A glutamate sits at the edge of a patch of proline, valine and leucine, offering a negative charge beside an otherwise greasy surface. It belongs to our target, a cyclophilin TM1367-like domain-containing protein from the Asgard group.

The target sequence is: MVVKLENAKIESMEETETKNLRLLEISSREGEAKLTLELPEVLCETLDSEEPVDVHISPRETKRGSQSSIYAKGTIFKMKGNEDLRVVGSIGGLRMVISIKGASSTERRSFESEEFYIAIS

The starting design, a 92-residue minibinder, is: MKKEKLLYTETIEAENEEELIKKLKEKYGNIELIKPSEIYSKKKGGEPLIKILKLRLNGKILLDVIVLIETTKDGKVKANINVREPIEEEED

Computed backbone of the complex, before any changes:
Amino acid sequence: MVVKLENAKIESMEETETKNLRLLEISSREGEAKLTLELPEVLCETLDSEEPVDVHISPRETKRGSQSSIYAKGTIFKMKGNEDLRVVGSIGGLRMVISIKGASSTERRSFESEEFYIAIS
Amino acid sequence: MKKEKLLYTETIEAENEEELIKKLKEKYGNIELIKPSEIYSKKKGGEPLIKILKLRLNGKILLDVIVLIETTKDGKVKANINVREPIEEEED
């Protein structure tokens, strides 16, 4: 089970009030999924906002994660909706929000675990 | 997504993580460390690049305290401490 946003677009990497953190916004190619993630500035430097990225979110560790530009484990706090799914979680206190329009049953089940692993490459 | 409000920030350097924790206790008093979260990056090698600690101060007051710990090239640790106002849920 995995949620994939492949060839996704980085819409913005905006400064936040929190020093050394950026707010990263990523949208899927067709716009059906949107990811918002707080990310340390030093890690944002590993990404090129002009280039597409692949985002994989899984309830389990993957070997793909160790080969990614960014790999982290987080916790899911809230899941709302069915086909218009909204999920809120965090990575050690850094906010993660993903919204998916027309979410599949596989996508919905991927967030039923209390934990998630996110890889961005 | 609503951005969390920053109340206080600072940077602390230490020779290692053990010394960093000692400095945090000296400065902030009774702290409780919550198990760290780690973020990895291929471009920075195989070890975790960023550790995130959450702190509970004085056992009774829970603030959203995020400590971003980075290991510098000379083997020391650099920590950025951010104390944020808790925000429970994003609004509709």

Every structure and outcome here is computed, so better and worse reflect predicted interfaces rather than measured affinities.

That glutamate is the target's Glu38, and the binder's Arg84 pairs with it. Nearby, binder Ile39 and Ile50 cover target Pro40 and Leu43, while binder Tyr40 makes a backbone hydrogen bond with target Tyr71. Each mutant is built on, and compared with, the best binder so far, called the reference.

The first mutant changes Ser41 to Leu, Leu49 to Met and Arg84 to Ser. In the reference, Ser41 hydrogen-bonds to the backbone of target Ser69, Leu49 rests on target Leu43, and Arg84 engages target Thr18, Glu38 and Gly93. In predicted binding, this mutant falls far short of the reference. No reliable bound structure emerges. Losing the arginine's salt bridge and hydrogen bonds is a plausible cause, though the substitutions cannot be separated.

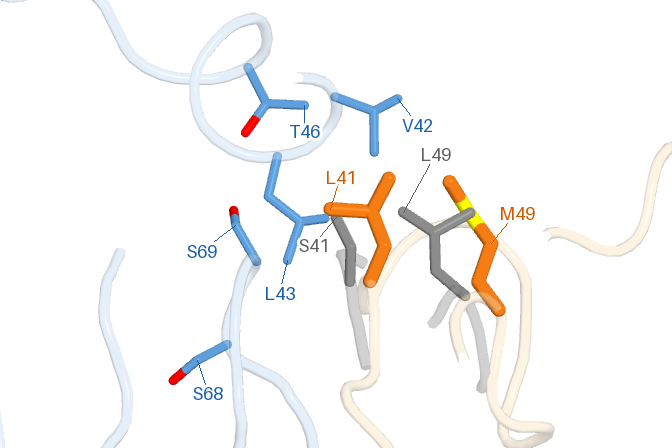
Ser41 to Leu and Leu49 to Met, with old side chains in gray, new ones in orange, and target residues including Leu43 and Ser69 in blue. Throughout, dashed lines are the polar contacts of just the one model drawn; the text follows the consensus of the predictions, so the two can differ.

Next come Glu4 to Arg, Asn80 to Phe and Arg84 to Leu. Glu4 forms a salt bridge with target Arg95, Asn80 hydrogen-bonds to target Asn20, and Arg84 pairs with target Glu38. The combination appears detrimental to modelled binding. The binder's placement is uncertain, but neither phenylalanine nor leucine can supply the polar contacts it replaces, which may contribute.

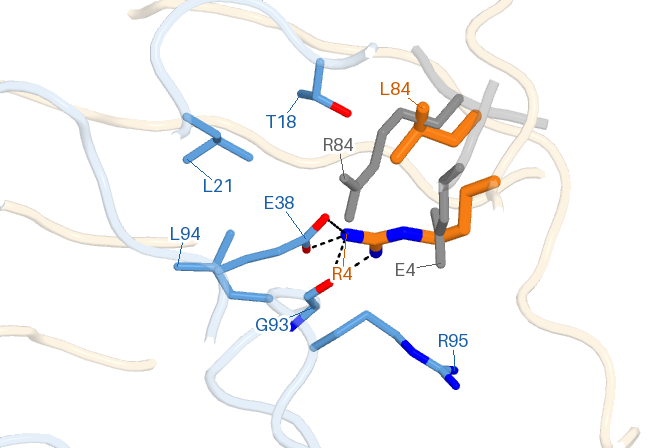
Glu4 to Arg and Arg84 to Leu, near target Thr18, Glu38 and Arg95.

Glu4 to Tyr, alone, replaces the partner of target Arg95 with a neutral ring. Under this substitution, the interface is expected to become neither stronger nor weaker. The tyrosine only grazes target Glu17, Glu38 and Arg95, suggesting that the original salt bridge is worth little.

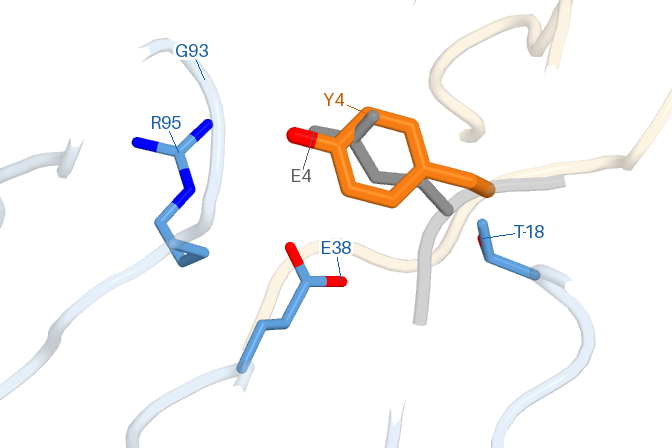
Glu4 to Tyr, with target Glu38 and Arg95.

Ser41 to Thr adds a methyl group to the residue that bonds to target Ser69. When it is introduced into the reference, predicted binding declines. Threonine keeps that bond and touches target Leu43, but the backbone bond between binder Lys42 and target Ser68 disappears, as does packing against target Tyr71 and Leu94. The extra bulk may nudge the strand out of position.

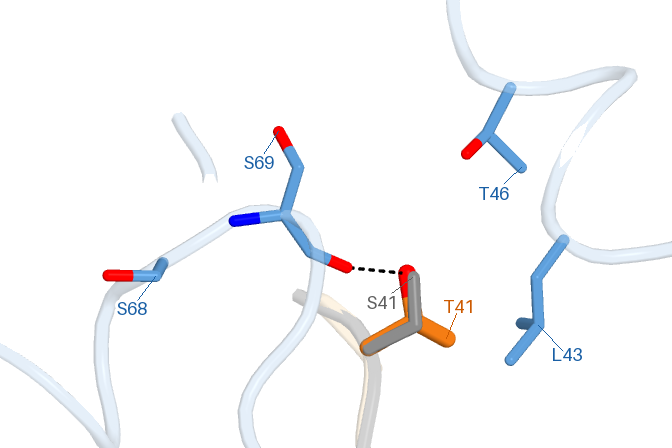
Ser41 to Thr, beside target Leu43, Ser68 and Ser69.

Another mutant combines Glu4 to Asp, Ile52 to Leu and Arg84 to Ser. Glu4 and Arg84 make the salt bridges, while Ile52 lies against target Ile91, Gly92 and Leu94. With these substitutions, computed affinity falls sharply. There is no dependable complex to inspect. Removing Arg84 is again a suspect, though the other changes may share the blame.

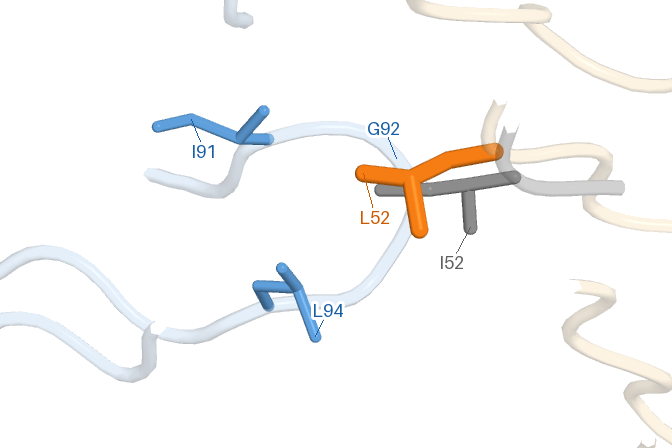
Ile52 to Leu, with target Ile91, Gly92 and Leu94.

Met1 to Tyr, Lys43 to Tyr and Ile66 to Gln alter separate spots. Met1 lies across target Leu23, Thr36 and Arg95, Lys43 touches and hydrogen-bonds to target Thr46, and Ile66 covers target Gly93 and Leu94. This mutant is predicted to underperform the reference. Its binding mode is unresolved, so crowding by the rings, or a polar amide on a nonpolar surface, can only be guesses.

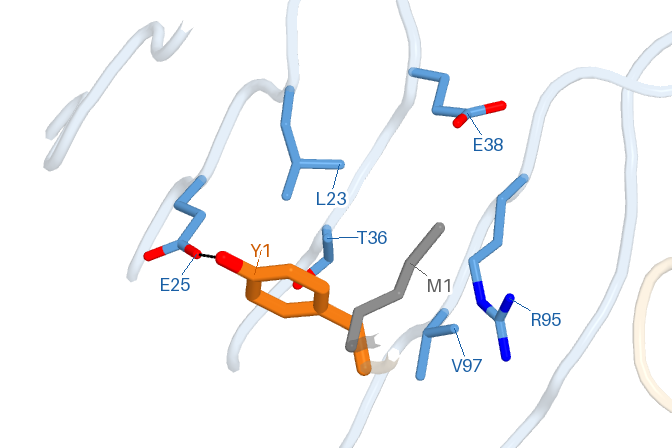
Met1 to Tyr, near target Leu23, Thr36 and Arg95.

Now take Lys3 to Arg, Ile50 to Met and Asn82 to His. Lys3 bonds to the backbone of target Glu15, Ile50 sits on target Pro40, Val42 and Leu43, and Asn82 meets target Thr18. In the prediction, the set appears harmful to binding. The binder finds no convincing position, perhaps because methionine or histidine fits less neatly than the compact original.

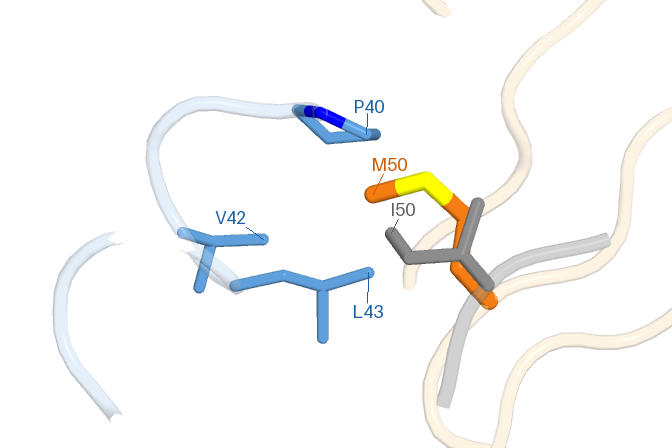
Ile50 to Met, with target Pro40, Val42 and Leu43.

Glu89 to Tyr changes a residue in the binder's tail that has no consistent target contact. The modelled interface becomes neither stronger nor weaker. The ring reaches target Phe77 and Val88, while binder Tyr40 stops packing against target Tyr71. A new contact from a presumably mobile tail may add little.

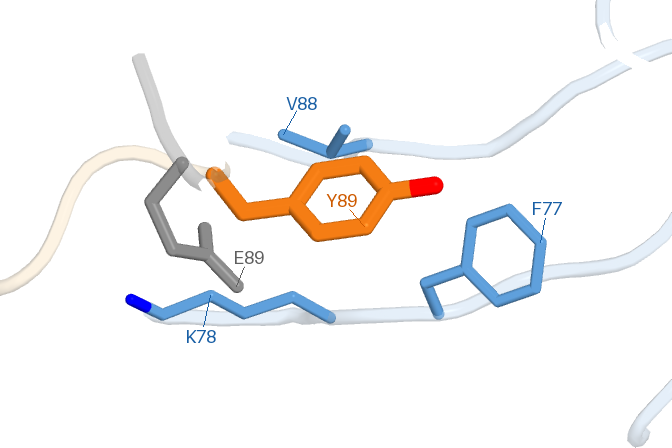
Glu89 to Tyr, near target Phe77, Lys78 and Val88.

Ile50 to Val, Asn80 to Lys and Ile87 to Ala arrive together. Ile50 covers the target's greasy patch, Asn80 bonds to target Asn20, and Ile87 just brushes target Arg95. Once these are introduced, predicted binding declines. No trustworthy arrangement results. Thinner coverage of the patch and loss of the asparagine's hydrogen bond are both candidate causes.

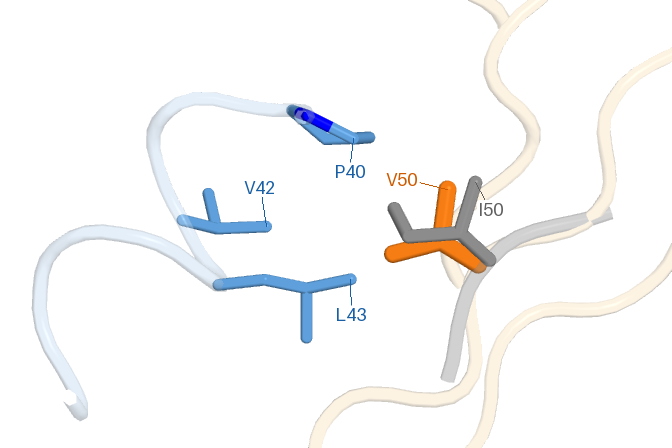
Ile50 to Val, with target Pro40, Val42 and Leu43.

Ser37 to Asn enlarges a residue that touches target Ile91 and bonds to the backbone of target Gly92. With it, computed affinity stays where it was. Asparagine bonds to the backbone of target Lys73 and leans on Gly92 instead, apparently an even trade.

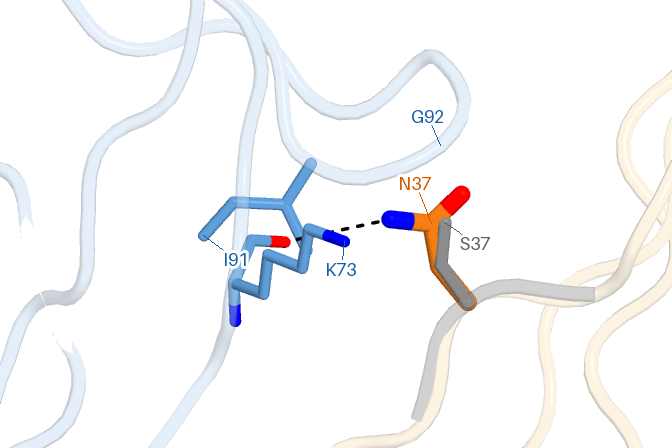
Ser37 to Asn, beside target Lys73, Ile91 and Gly92.

Asn82 to Asp keeps the shape of the residue resting on target Thr18 but makes it negative. This mutant's predicted binding trails the reference by a wide margin. Without a credible complex the reason is an inference: aspartate loses the amide's ability to donate hydrogen bonds, and its charge may be unwelcome in a region containing target Glu17 and Glu38.

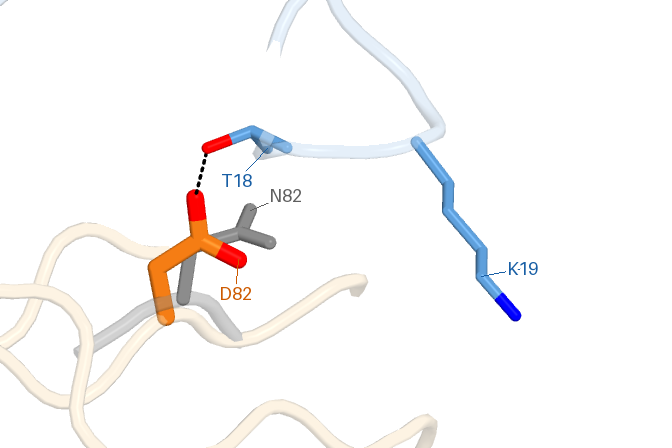
Asn82 to Asp, with target Thr18 and Lys19.

Ser41 to Glu puts a longer, charged side chain where serine bonds to target Ser69. It appears detrimental to computed binding. The bound geometry is unclear, but together with the threonine result, this suggests a position with little room to spare.

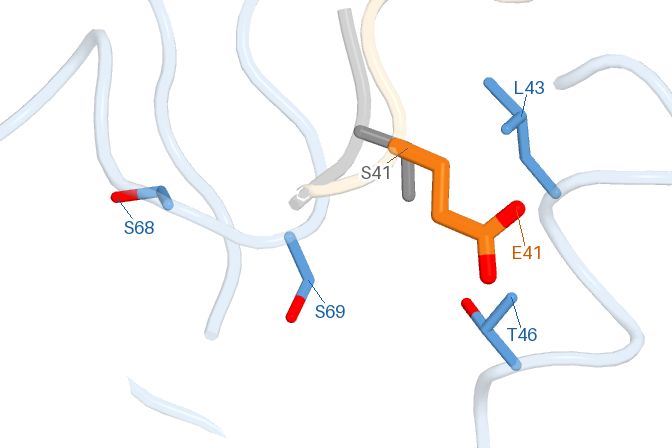
Ser41 to Glu, near target Leu43, Thr46 and Ser69.

Glu4 to Arg, now by itself, reverses the charge that pairs with target Arg95. Under this substitution, the interface is predicted to become stronger, and the mutant becomes the reference. The local contacts do not explain it, since two positive charges now sit close together. Elsewhere, binder Lys43 and Lys44 gain packing against target Ser69 and Thr46 respectively, while binder Ile66 leaves target Leu94, so the binder may settle a little differently.

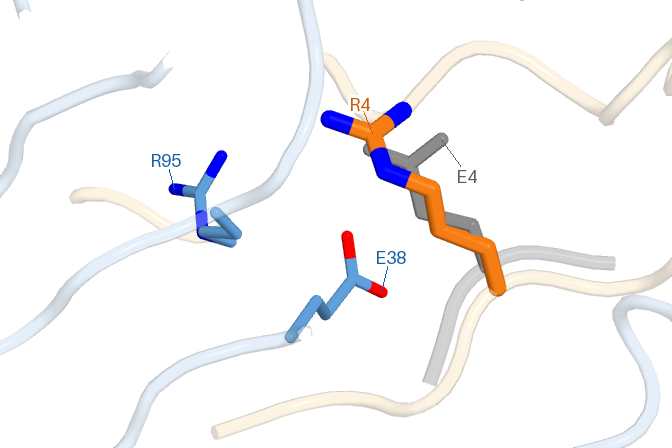
Glu4 to Arg, with target Glu38 and Arg95.

With Arg4 carried forward, the next substitutions are Lys43 to Arg and Arg84 to Met. Lys43 contacts target Thr46 and Ser69, and Arg84 still engages target Thr18, Glu38 and Gly93. When both are introduced, modelled binding declines steeply. The binder cannot be placed reliably. Position 43 keeps its charge whereas methionine cannot form a salt bridge, making position 84 the likelier culprit.

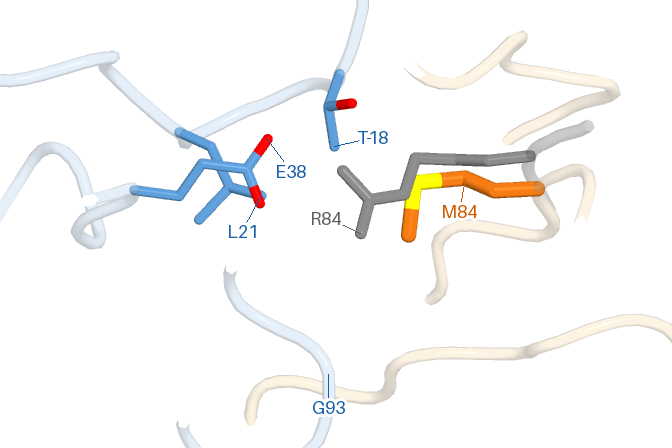
Arg84 to Met, near target Thr18, Glu38 and Gly93.

Tyr40 to Ile, Pro48 to Leu and Leu68 to Met all fall in binder strands. Tyr40 pairs its backbone with target Tyr71, Pro48 has no lasting contact, and Leu68 only skims target Lys19, Asn20, Leu21 and Leu94. With these, predicted affinity rises, and all three enter the reference. Ile40 keeps the backbone bond, Leu48 covers target Val42 and Leu43, and Met68 settles against target Asn20, Leu21 and Pro40. Fuller hydrophobic coverage is a likely reason, although several hydrogen bonds also rearrange and no single substitution can claim the credit.

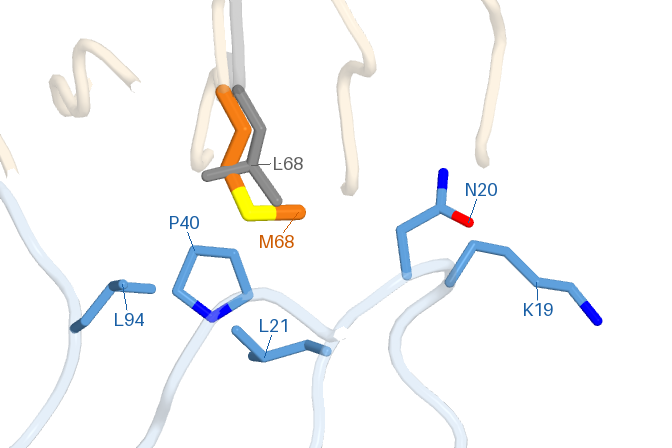
Leu68 to Met, with target Asn20, Leu21 and Pro40.

Ile52 to Val trims a side chain lying on target Gly92 and Leu94, and comes with Asp92 to Asn at the binder's tip, which has no stable contact. This mutant outperforms the reference in predicted binding and takes its place. Valine touches target Ile91 as well, binder Ile39 reaches target Leu39, binder Ser41 bonds to target Thr46, and binder Ile87 meets target Arg95. A smaller residue may let the surfaces draw closer. Asn92 still makes no steady contact, but removing a negative charge could also matter.

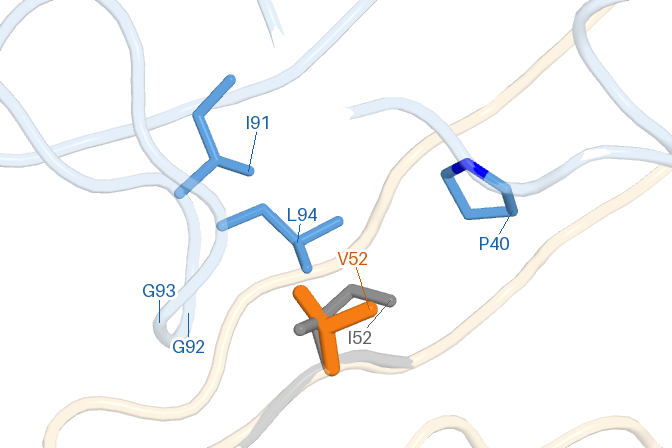
Ile52 to Val, beside target Ile91, Gly92 and Leu94.

Arg4 to Tyr, Ile40 to Tyr and Val52 to Ile revisit familiar positions. Arg4 sits near target Arg95, Ile40 pairs with target Tyr71, and Val52 touches target Ile91, Gly92 and Leu94. The combination appears strongly detrimental to modelled binding. Tyr4 makes only glancing contacts, Tyr40 keeps the backbone bond, and Ile52 misses target Ile91. Hydrogen bonds from binder Leu6 to target Glu17 and from binder Ser41 to target Thr46 also vanish. This fits a looser seating of the binder, without showing which substitution is responsible.

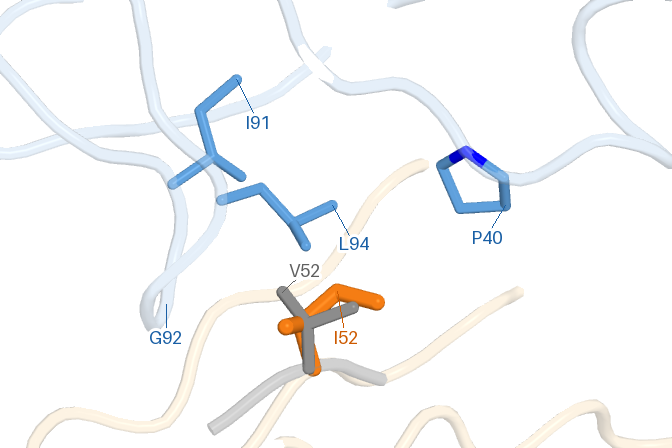
Val52 to Ile, with target Ile91, Gly92 and Leu94.

The best design overall therefore carries Glu4 to Arg, Tyr40 to Ile, Pro48 to Leu, Ile52 to Val, Leu68 to Met and Asp92 to Asn. It is predicted to bind far better than the starting design, with a confidently modelled interface.

Its sequence is: MKKRKLLYTETIEAENEEELIKKLKEKYGNIELIKPSEIISKKKGGELLIKVLKLRLNGKILLDVIVMIETTKDGKVKANINVREPIEEEEN

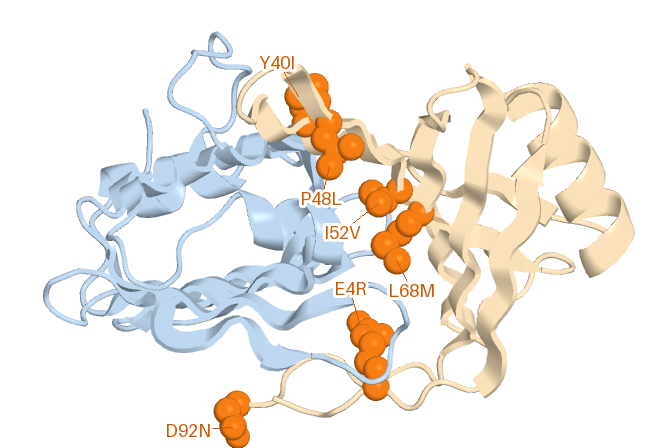
The final complex, with the target in pale blue, the binder in pale orange, and side chains that differ from the start as orange spheres.

Against this target, the predictions favor a hydrophobic center with polar contacts around it. Binder Ile39, Leu48, Ile50 and Met68 cover the target's Pro40, Val42 and Leu43, while a compact valine at binder position 52 seems to suit the surface around target Gly92. Backbone hydrogen bonds link binder positions 40 and 53 to target Tyr71 and Gly92.

Around that center, they favor a small serine at binder position 41, neutral asparagines at 80 and 82 facing target Thr18 through Asn20, and an arginine at 84 for target Glu38. Every mutant lacking Arg84 or Asn80 fares worse, though neither is ever changed alone. At binder position 4 they prefer arginine to glutamate, despite the lost salt bridge. They argue against larger residues at 41, aspartate at 82 and an uncharged side chain at 84.